# Side-chain replacements in a minibinder against an ASCH domain-containing protein

The target is an ASCH domain-containing protein, represented here by a chain that may be a single domain of it.

Target sequence: MDVWAEVEKLQGKTLKTLAQNKPFDVVLVGTQRVIVRPHVRGVERPIRREAIEDAFGELAMRGELTRSEIQERYSNFNPAYVAAILAALPGVTYSLNPIRLRHQAAR

The binder is a helical miniprotein of 69 residues.

Starting design: METRNERAGRYAARVVKRLGVPNDGDLWDDAVDAVVDYIVRGRDLDLVEAFAARFIRIQRRIRARRAAQ

The two are predicted to dock like this:
Amino acid sequence: MDVWAEVEKLQGKTLKTLAQNKPFDVVLVGTQRVIVRPHVRGVERPIRREAIEDAFGELAMRGELTRSEIQERYSNFNPAYVAAILAALPGVTYSLNPIRLRHQAAR
Amino acid sequence: METRNERAGRYAARVVKRLGVPNDGDLWDDAVDAVVDYIVRGRDLDLVEAFAARFIRIQRRIRARRAAQ
């Protein structure tokens, strides 16, 4: 799977954070980052491409990844948005309490 | 290259962590968002921690009230 190509398909869409269901727009997907804009205060958040790709890499390798692991390893200040973006990718599901992503490769 | 909003996010996360908010829940997410907004809107940087502390205190009270209902 080309992770960034799938992220590019999200440009212009509105997603929701997984636990709180807070809406945010995927404003722009560039070559080095994605810009999201939460609806509540409207302050744009840049998220680095490598944060998303490396988090997906661990998710794919292990089969699971939690929001806390995303925060600790990949995105210290945008973990809720990274989790929601990853959950929108093909083959990714999630559960709550805690937020845990799972990846099921097509077989 | 780090953008202005990335730098605000890194500082906000540091402040919220210093104020003792666990990094595994909704309060962390809400506090970081609010502090980033405070910084980006050009508010007095000397007051960021005081703003964050008050925001967190208020949010804890709101959440406690909701849990009691």
């Amino acid at each position: 799977m080309d992770v960034w190509a799938e992220v590019e398909k999200l440009q212009g869409k509105t997603l929701k954070t997984l636990a709180q269901n807070k809406p945010f727009d995927v404003v722009l997907v560039g070559t080095q980052r994605v810009i999201v804009r939460p609806h509540v205060r409207g302050v744009e958040r840049p998220i680095r491409r490598e944060a998303i790709e490396d988090a997906f890499g661990e998710l794919a390798m292990r089969g699971e990844l939690t929001r806390s692991e995303i925060q600790e390893r990949y995105s210290n200040f945008n973990p809720a948005y990274v989790a929601a973006i990853l959950a929108a990718l093909p083959g990714v599901t999630y559960s709550l309490n805690p937020i845990r992503l799972r990846h099921q490769a097509a077989r | 290259m780090e953008t202005r909003n990335e730098r605000a996010g890194r500082y906000a996360a540091r402040v919220v962590k210093r104020l003792g908010v666990p990094n595994d829940g909704d309060l962390w997410d809400d506090a970081v968002d609010a502090v980033v907004d405070y910084i980006v809107r050009g508010r007095d940087l000397d007051l960021v921690e005081a703003f964050a502390a008050r925001f967190i205190r208020i949010q804890r009270r709101i959440r406690a009230r909701r849990a009691a209902q």

The target's site spans strands (K22, R33, R45, P46, R48), loops (including Q20, R41, V43, E44, N76 and F77) and helices (including R67, Q71 and Y81). It is rich in arginine, interspersed with nonpolar side chains.

All structures and effects on binding described here come from computation, not measurement. Each design is made from and compared with the reference, the best design up to that point. Replacements are always in the binder.

## A to F at position 34

Binder A34, in the second helix, only grazes target R41. With phenylalanine in its place, the design scores below the reference. No reliable bound arrangement emerges, so the ring's contacts are unknown. It may be too bulky for a position that alanine occupies at the margin of the interface.

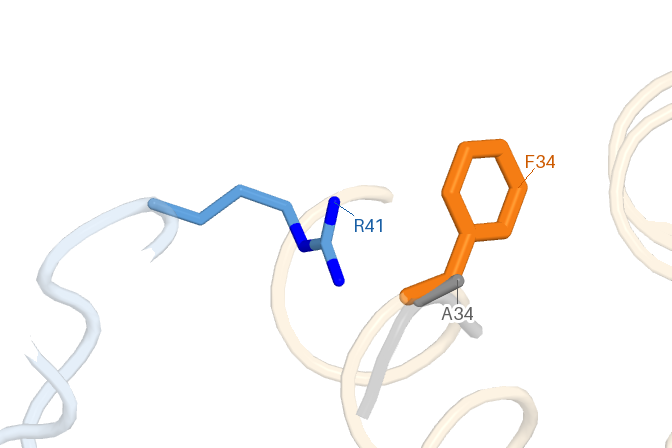
A to F at position 34 beside target R41, with the old side chain gray, the new one orange and target residues blue. The close-ups each come from a single predicted structure, whose polar contacts are dashed; a bond that most other predictions lack is treated as absent in the text.

## W to N at position 28 and D to E at position 37

Binder W28 lightly brushes target R67, Q71 and N76, while binder D37 rests against target R41 and V43. Together, the replacements are predicted to impair binding. The binder's placement becomes uncertain. One change removes a large aromatic surface and the other lengthens an acid, and this design alone cannot separate their effects.

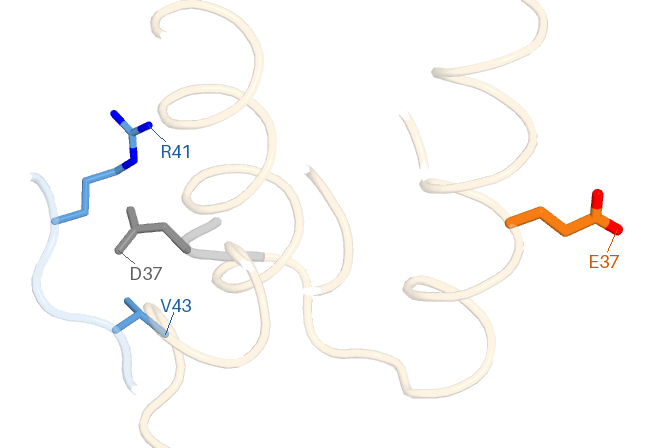
D to E at position 37 near target R41 and V43, with the variant overlaid on the reference pose.

## D to S at position 26

Binder D26 lies against target Q20, near the start of the second helix. Predicted binding is weaker with serine. The model settles on no dependable pose. Serine is shorter and uncharged, so it may cover Q20 less well and offer less attraction to this basic site.

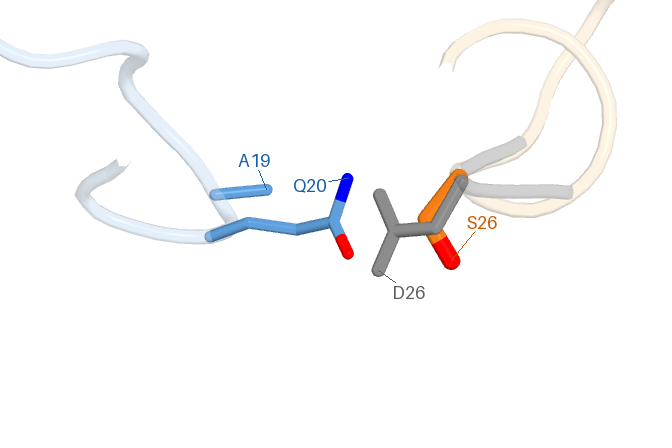
D to S at position 26, with target A19 and Q20.

## V to N at position 40

Binder V40 makes a nonpolar contact with target V43. Substituting asparagine is computed to be unfavorable. The complex is too uncertain to assign new contacts, but a polar amide is plausibly a poor partner for valine, which cannot replace the hydrogen bonds it would make with water.

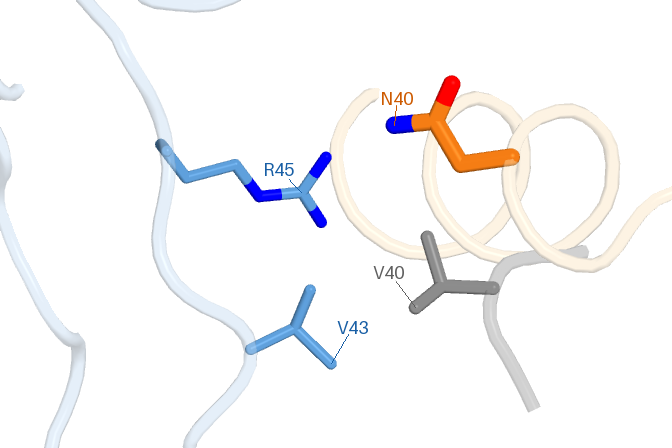
V to N at position 40, with target V43 and R45.

## D to E at position 37

Binder D37, which leans on target R41 and V43, is now replaced by itself. The design scores above the reference. Glutamate keeps both contacts and adds a salt bridge to target R41, although the backbone of binder D33 loses its hydrogen bond to target R45. The extra methylene probably brings the carboxylate within reach of the arginine. The result also points to the loss of W28 as the liability in the earlier pair. E37 is carried forward in the new reference.

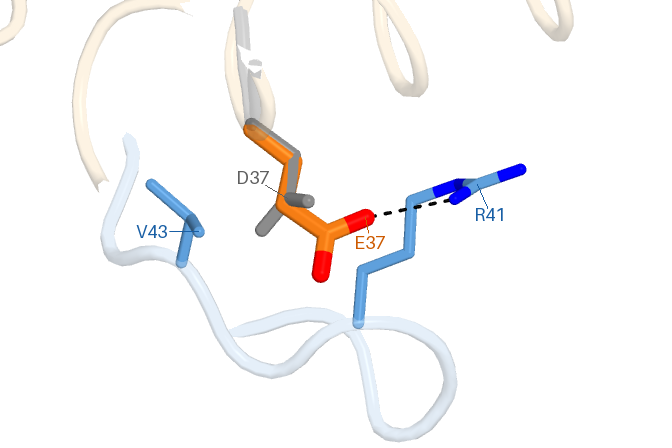
D to E at position 37, with target R41 and V43.

## E to D at position 6

In the current reference, binder E6 in the first helix touches target R33 and P46 and forms salt bridges with target R33 and R48. Aspartate is predicted to impair binding severely. No trustworthy pose remains. Since the charge is unchanged, the likely problem is reach: the shorter acid may be unable to lie along the proline and still meet the arginines.

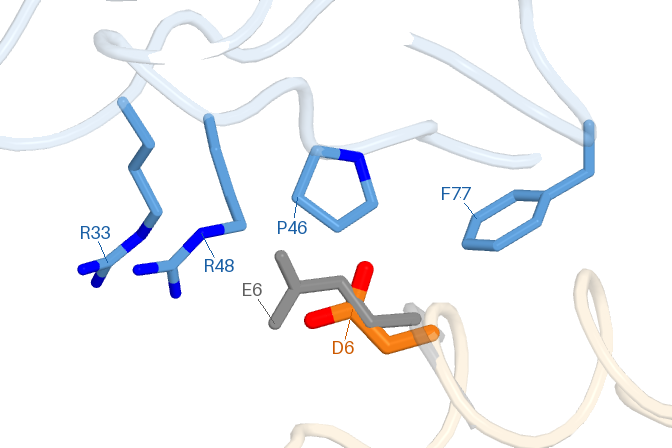
E to D at position 6, with target R33, P46, R48 and F77.

## V to I at position 15 and G to P at position 25

Binder V15, in the first helix, has no persistent target contact, and binder G25, early in the second, just skims target R67. Predicted binding is much stronger for the pair.

I15 also stays clear of the target. P25 sits against target R67 and hydrogen-bonds to it through its backbone. The backbone of binder D26 gains a hydrogen bond to target Q20, while binder N23 gives up its contacts with target R67 and Q71. Proline may stiffen the start of the helix, and isoleucine may improve the binder's own packing, but neither can be credited separately. Both enter the reference.

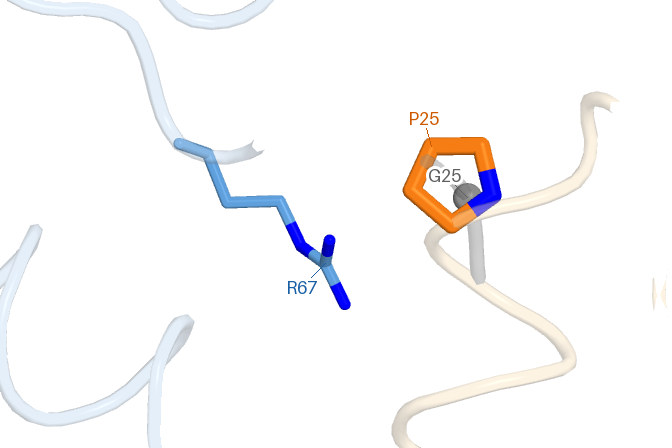
G to P at position 25, with target R67.

## D to W at position 29

Binder D29 forms a salt bridge with target R67. With tryptophan here, the design scores far below the reference. Its bound position cannot be assigned with confidence. The replacement removes the arginine's charge partner and inserts a large ring, and either effect could unsettle the helix's fit.

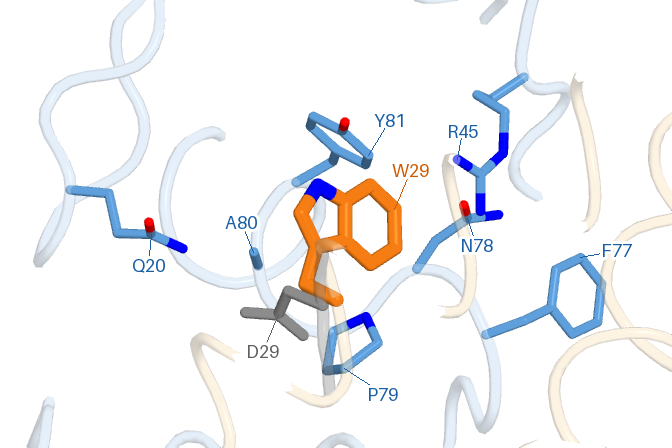
D to W at position 29, overlaid on the reference pose, near target Q20, R45, F77 and Y81.

## N to T at position 5

Binder N5, in the first helix, donates a hydrogen bond to the backbone of target E44 and lies against target P46. Threonine is computed to be strongly unfavorable. It retains the proline contact but not the hydrogen bond. Its hydroxyl probably cannot reach as far as the amide does, and its branched shape may suit the helix less well.

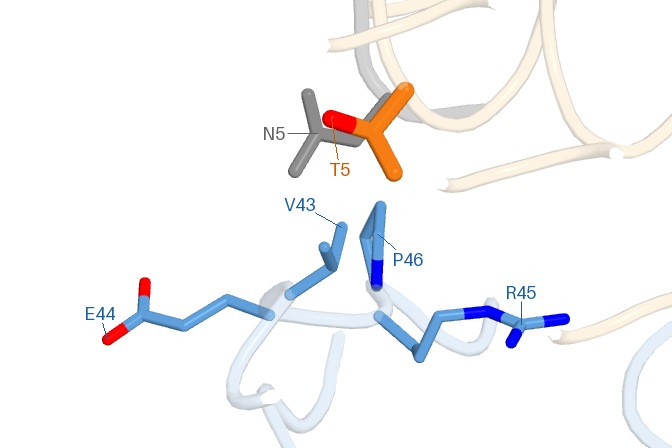
N to T at position 5, with target V43, E44, R45 and P46.

## E to Y at position 2 and D to N at position 26

Binder E2, in the N-terminal loop, has only glancing contact with target R33 and R48. Binder D26 touches target Q20 and hydrogen-bonds to it through the backbone. The combined design scores below the reference.

Y2 settles against target I35 and P46, and N26 still touches Q20 but without the hydrogen bond. Binder M1 and E6 lose their interactions with target R33, and binder R10 comes close to the like-charged target R48. The added aromatic contact apparently does not repay these changes and the removal of two acids, though each replacement's share is unknown.

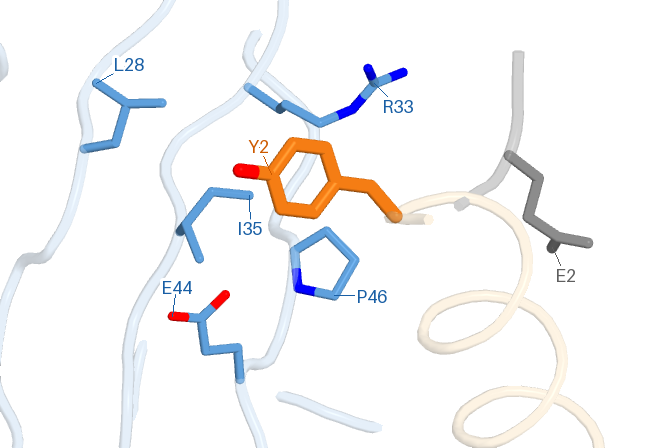
E to Y at position 2, with the old binder overlaid on the new pose, near target R33, I35 and P46.

## T to V at position 3

Binder T3, also in the N-terminal loop, rests on target R33. Predicted binding is weaker with valine, which has a similar shape but no hydroxyl. V3 makes no lasting target contact, and its neighbors rearrange. Binder E2 now lies against target R33 in a salt bridge. Binder M1 trades its hydrogen bond to R33 for contact with target E44, and binder E6 no longer packs against R33 or P46. Threonine may help hold this segment in a better arrangement.

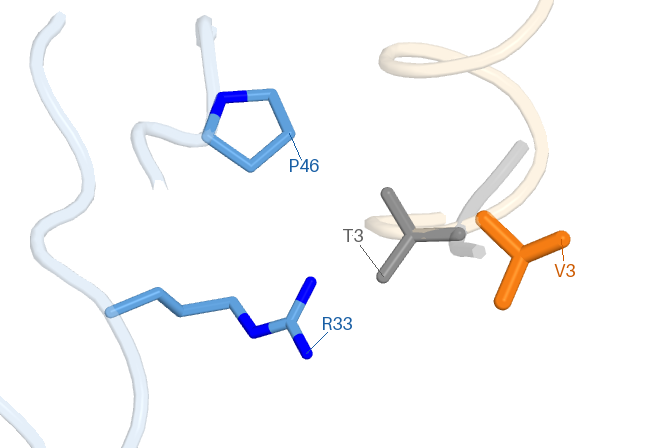
T to V at position 3, with target R33 and P46.

## D to W at position 33

Binder D33, midway along the second helix, makes a salt bridge with target R45 and a hydrogen bond with target Y81. Tryptophan is predicted to impair binding greatly. The model yields no credible complex. An indole cannot reproduce the carboxylate's charge pairing and probably crowds this central position.

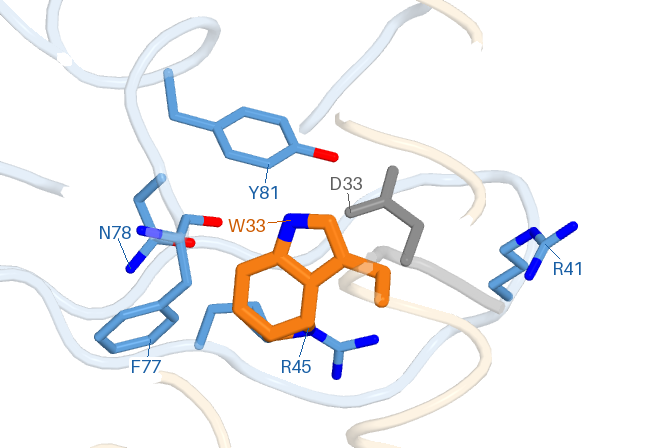
D to W at position 33, with target R41, R45, F77, N78 and Y81.

## N to I at position 5 and R to G at position 10

Binder N5 contacts target P46 and the backbone of target E44, whereas binder R10 scarcely reaches target F77. This pair is computed to be highly unfavorable.

I5 keeps the proline contact but has no group to bond with E44, and G10 remains marginal to F77. Binder M1 loses its hydrogen bond to target R33, and binder E6 its packing there. The result resembles that for threonine at position 5, but glycine may also destabilize the helix, so the cause stays unresolved.

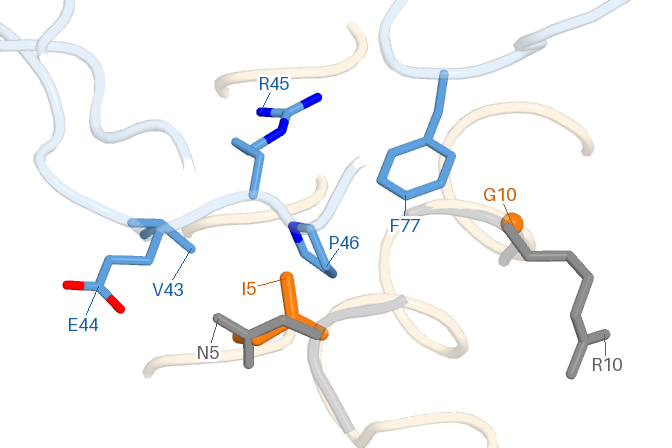
N to I at position 5 and R to G at position 10, with target E44, P46 and F77.

## D to A at position 29 and R to K at position 41

Binder D29 pairs with target R67, and binder R41 hydrogen-bonds to the backbone of the target's own R41. Predicted binding becomes much weaker, and no well-defined pose is found. Alanine removes the salt bridge without adding bulk, which fits a need for the acid at position 29. However, lysine may also fail to reproduce the arginine's hydrogen bond.

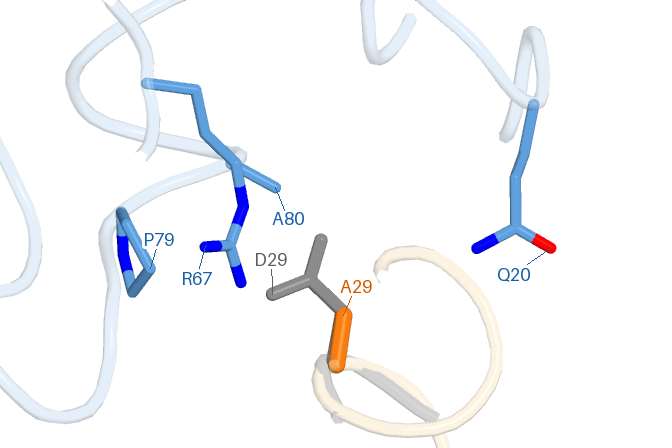
D to A at position 29, overlaid on the reference pose, with target Q20, R67, P79 and A80.

## N to Q at position 5

Binder N5 uses its amide to engage the backbone of target E44 while touching target P46. Glutamine, the same amide on a longer stem, scores below the reference. Like threonine and isoleucine, it keeps only the proline contact. The hydrogen bond seems to depend on asparagine's exact geometry, and the milder penalty may reflect glutamine's better fit in a helix.

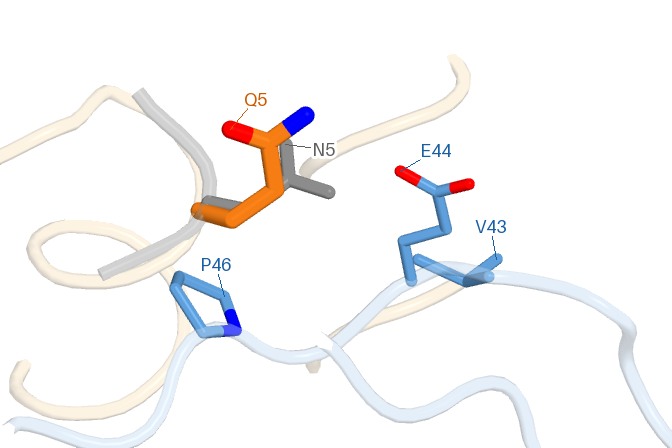
N to Q at position 5, with target V43, E44 and P46.

## E to N at position 37 and V to A at position 40

Binder E37 lies against target R41 and V43 and forms a salt bridge with that arginine. Binder V40 also touches V43. The two replacements together are predicted to impair binding.

N37 exchanges the glutamate's contacts for a hydrogen bond to the backbone of target R41, while A40 still touches V43. Farther away, binder E6 shifts its packing from target R33 to F77. Lost charge pairing and a smaller nonpolar surface could both contribute.

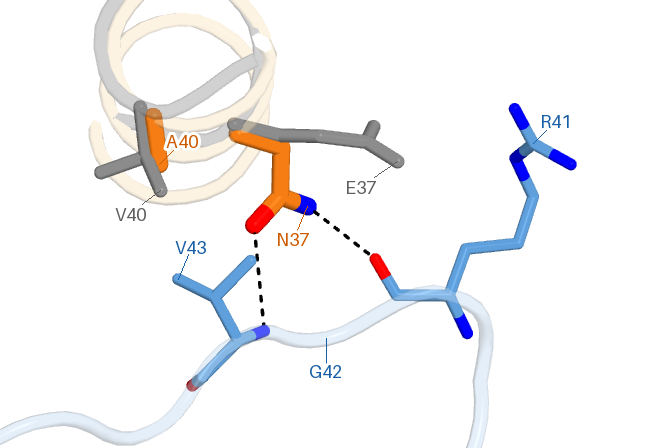
E to N at position 37 and V to A at position 40, with target R41, G42 and V43.

## E to S at position 6

Binder E6 forms salt bridges with target R33 and R48 and rests on target P46. With serine, the design scores far below the reference. S6 makes only faint contact with target P46 and F77, and the salt bridges disappear. Taken with aspartate, this suggests that the position needs glutamate's length, probably along with its charge.

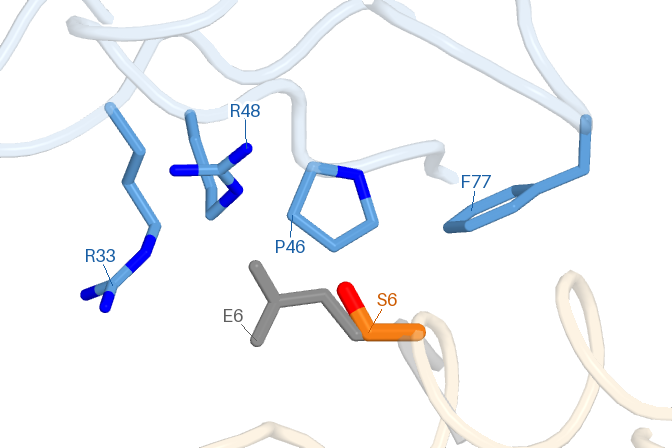
E to S at position 6, with target R33, P46, R48 and F77.

## V to Y at position 36

Binder V36, in the second helix, lies against target R45. Tyrosine is predicted to improve binding. Its side chain spreads across target V43, R45 and F77 and hydrogen-bonds to the backbone of target E44. Binder N5 loses its own bond to that backbone, and binder D26 its backbone bond to target Q20. Tyrosine appears to fill space that valine leaves open while taking over asparagine's polar role. This design becomes the reference.

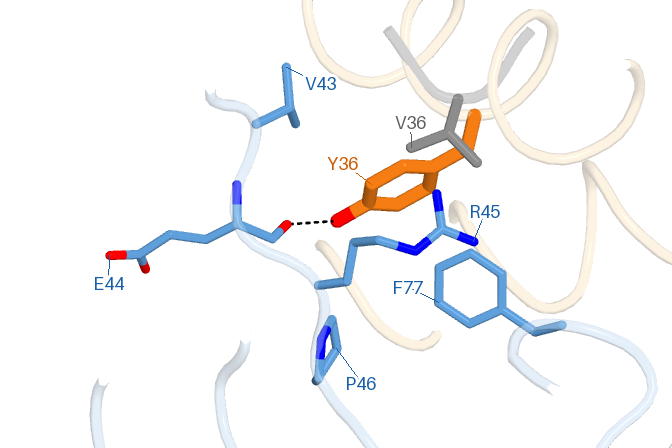
V to Y at position 36, with target V43, E44, R45, P46 and F77.

## The resulting design

The best design overall carries V to I at position 15, G to P at position 25, V to Y at position 36 and D to E at position 37. It scores far above the starting design, and its interface is predicted with confidence.

Final sequence: METRNERAGRYAARIVKRLGVPNDPDLWDDAVDAVYEYIVRGRDLDLVEAFAARFIRIQRRIRARRAAQ

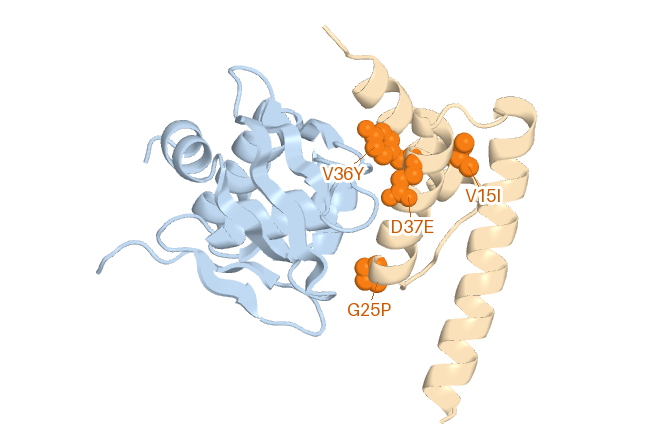
The whole final complex, with the target pale blue, the binder pale orange and side chains that differ from the start as orange spheres.

## What the target asks of a binder

The predictions favor acids placed to meet the target's basic residues. Binder E6 pairs with target R33 and R48, D29 with R67, D33 with R45, and E37 with R41. Binder D30, which is never varied, pairs with target K22. Length matters as well as charge, with glutamate preferred to aspartate at both 6 and 37.

Among these charges, the models favor close packing. Binder Y36 covers target V43, R45 and F77 and bonds to the E44 backbone, while binder V40 meets target V43. In the final complex, binder A13 and V32 also touch target F77, and binder W28 lies against target Q71 and N76. Binder P25, at target R67, is supported only together with I15.

The predictions also favor keeping binder T3, N5 and D26, although N5 is tested only before Y36 takes over its hydrogen bond. They argue against large rings at binder positions 29, 33 and 34, asparagine at 40 and probably at 28, and shortening or neutralizing the acids that reach the target's arginines.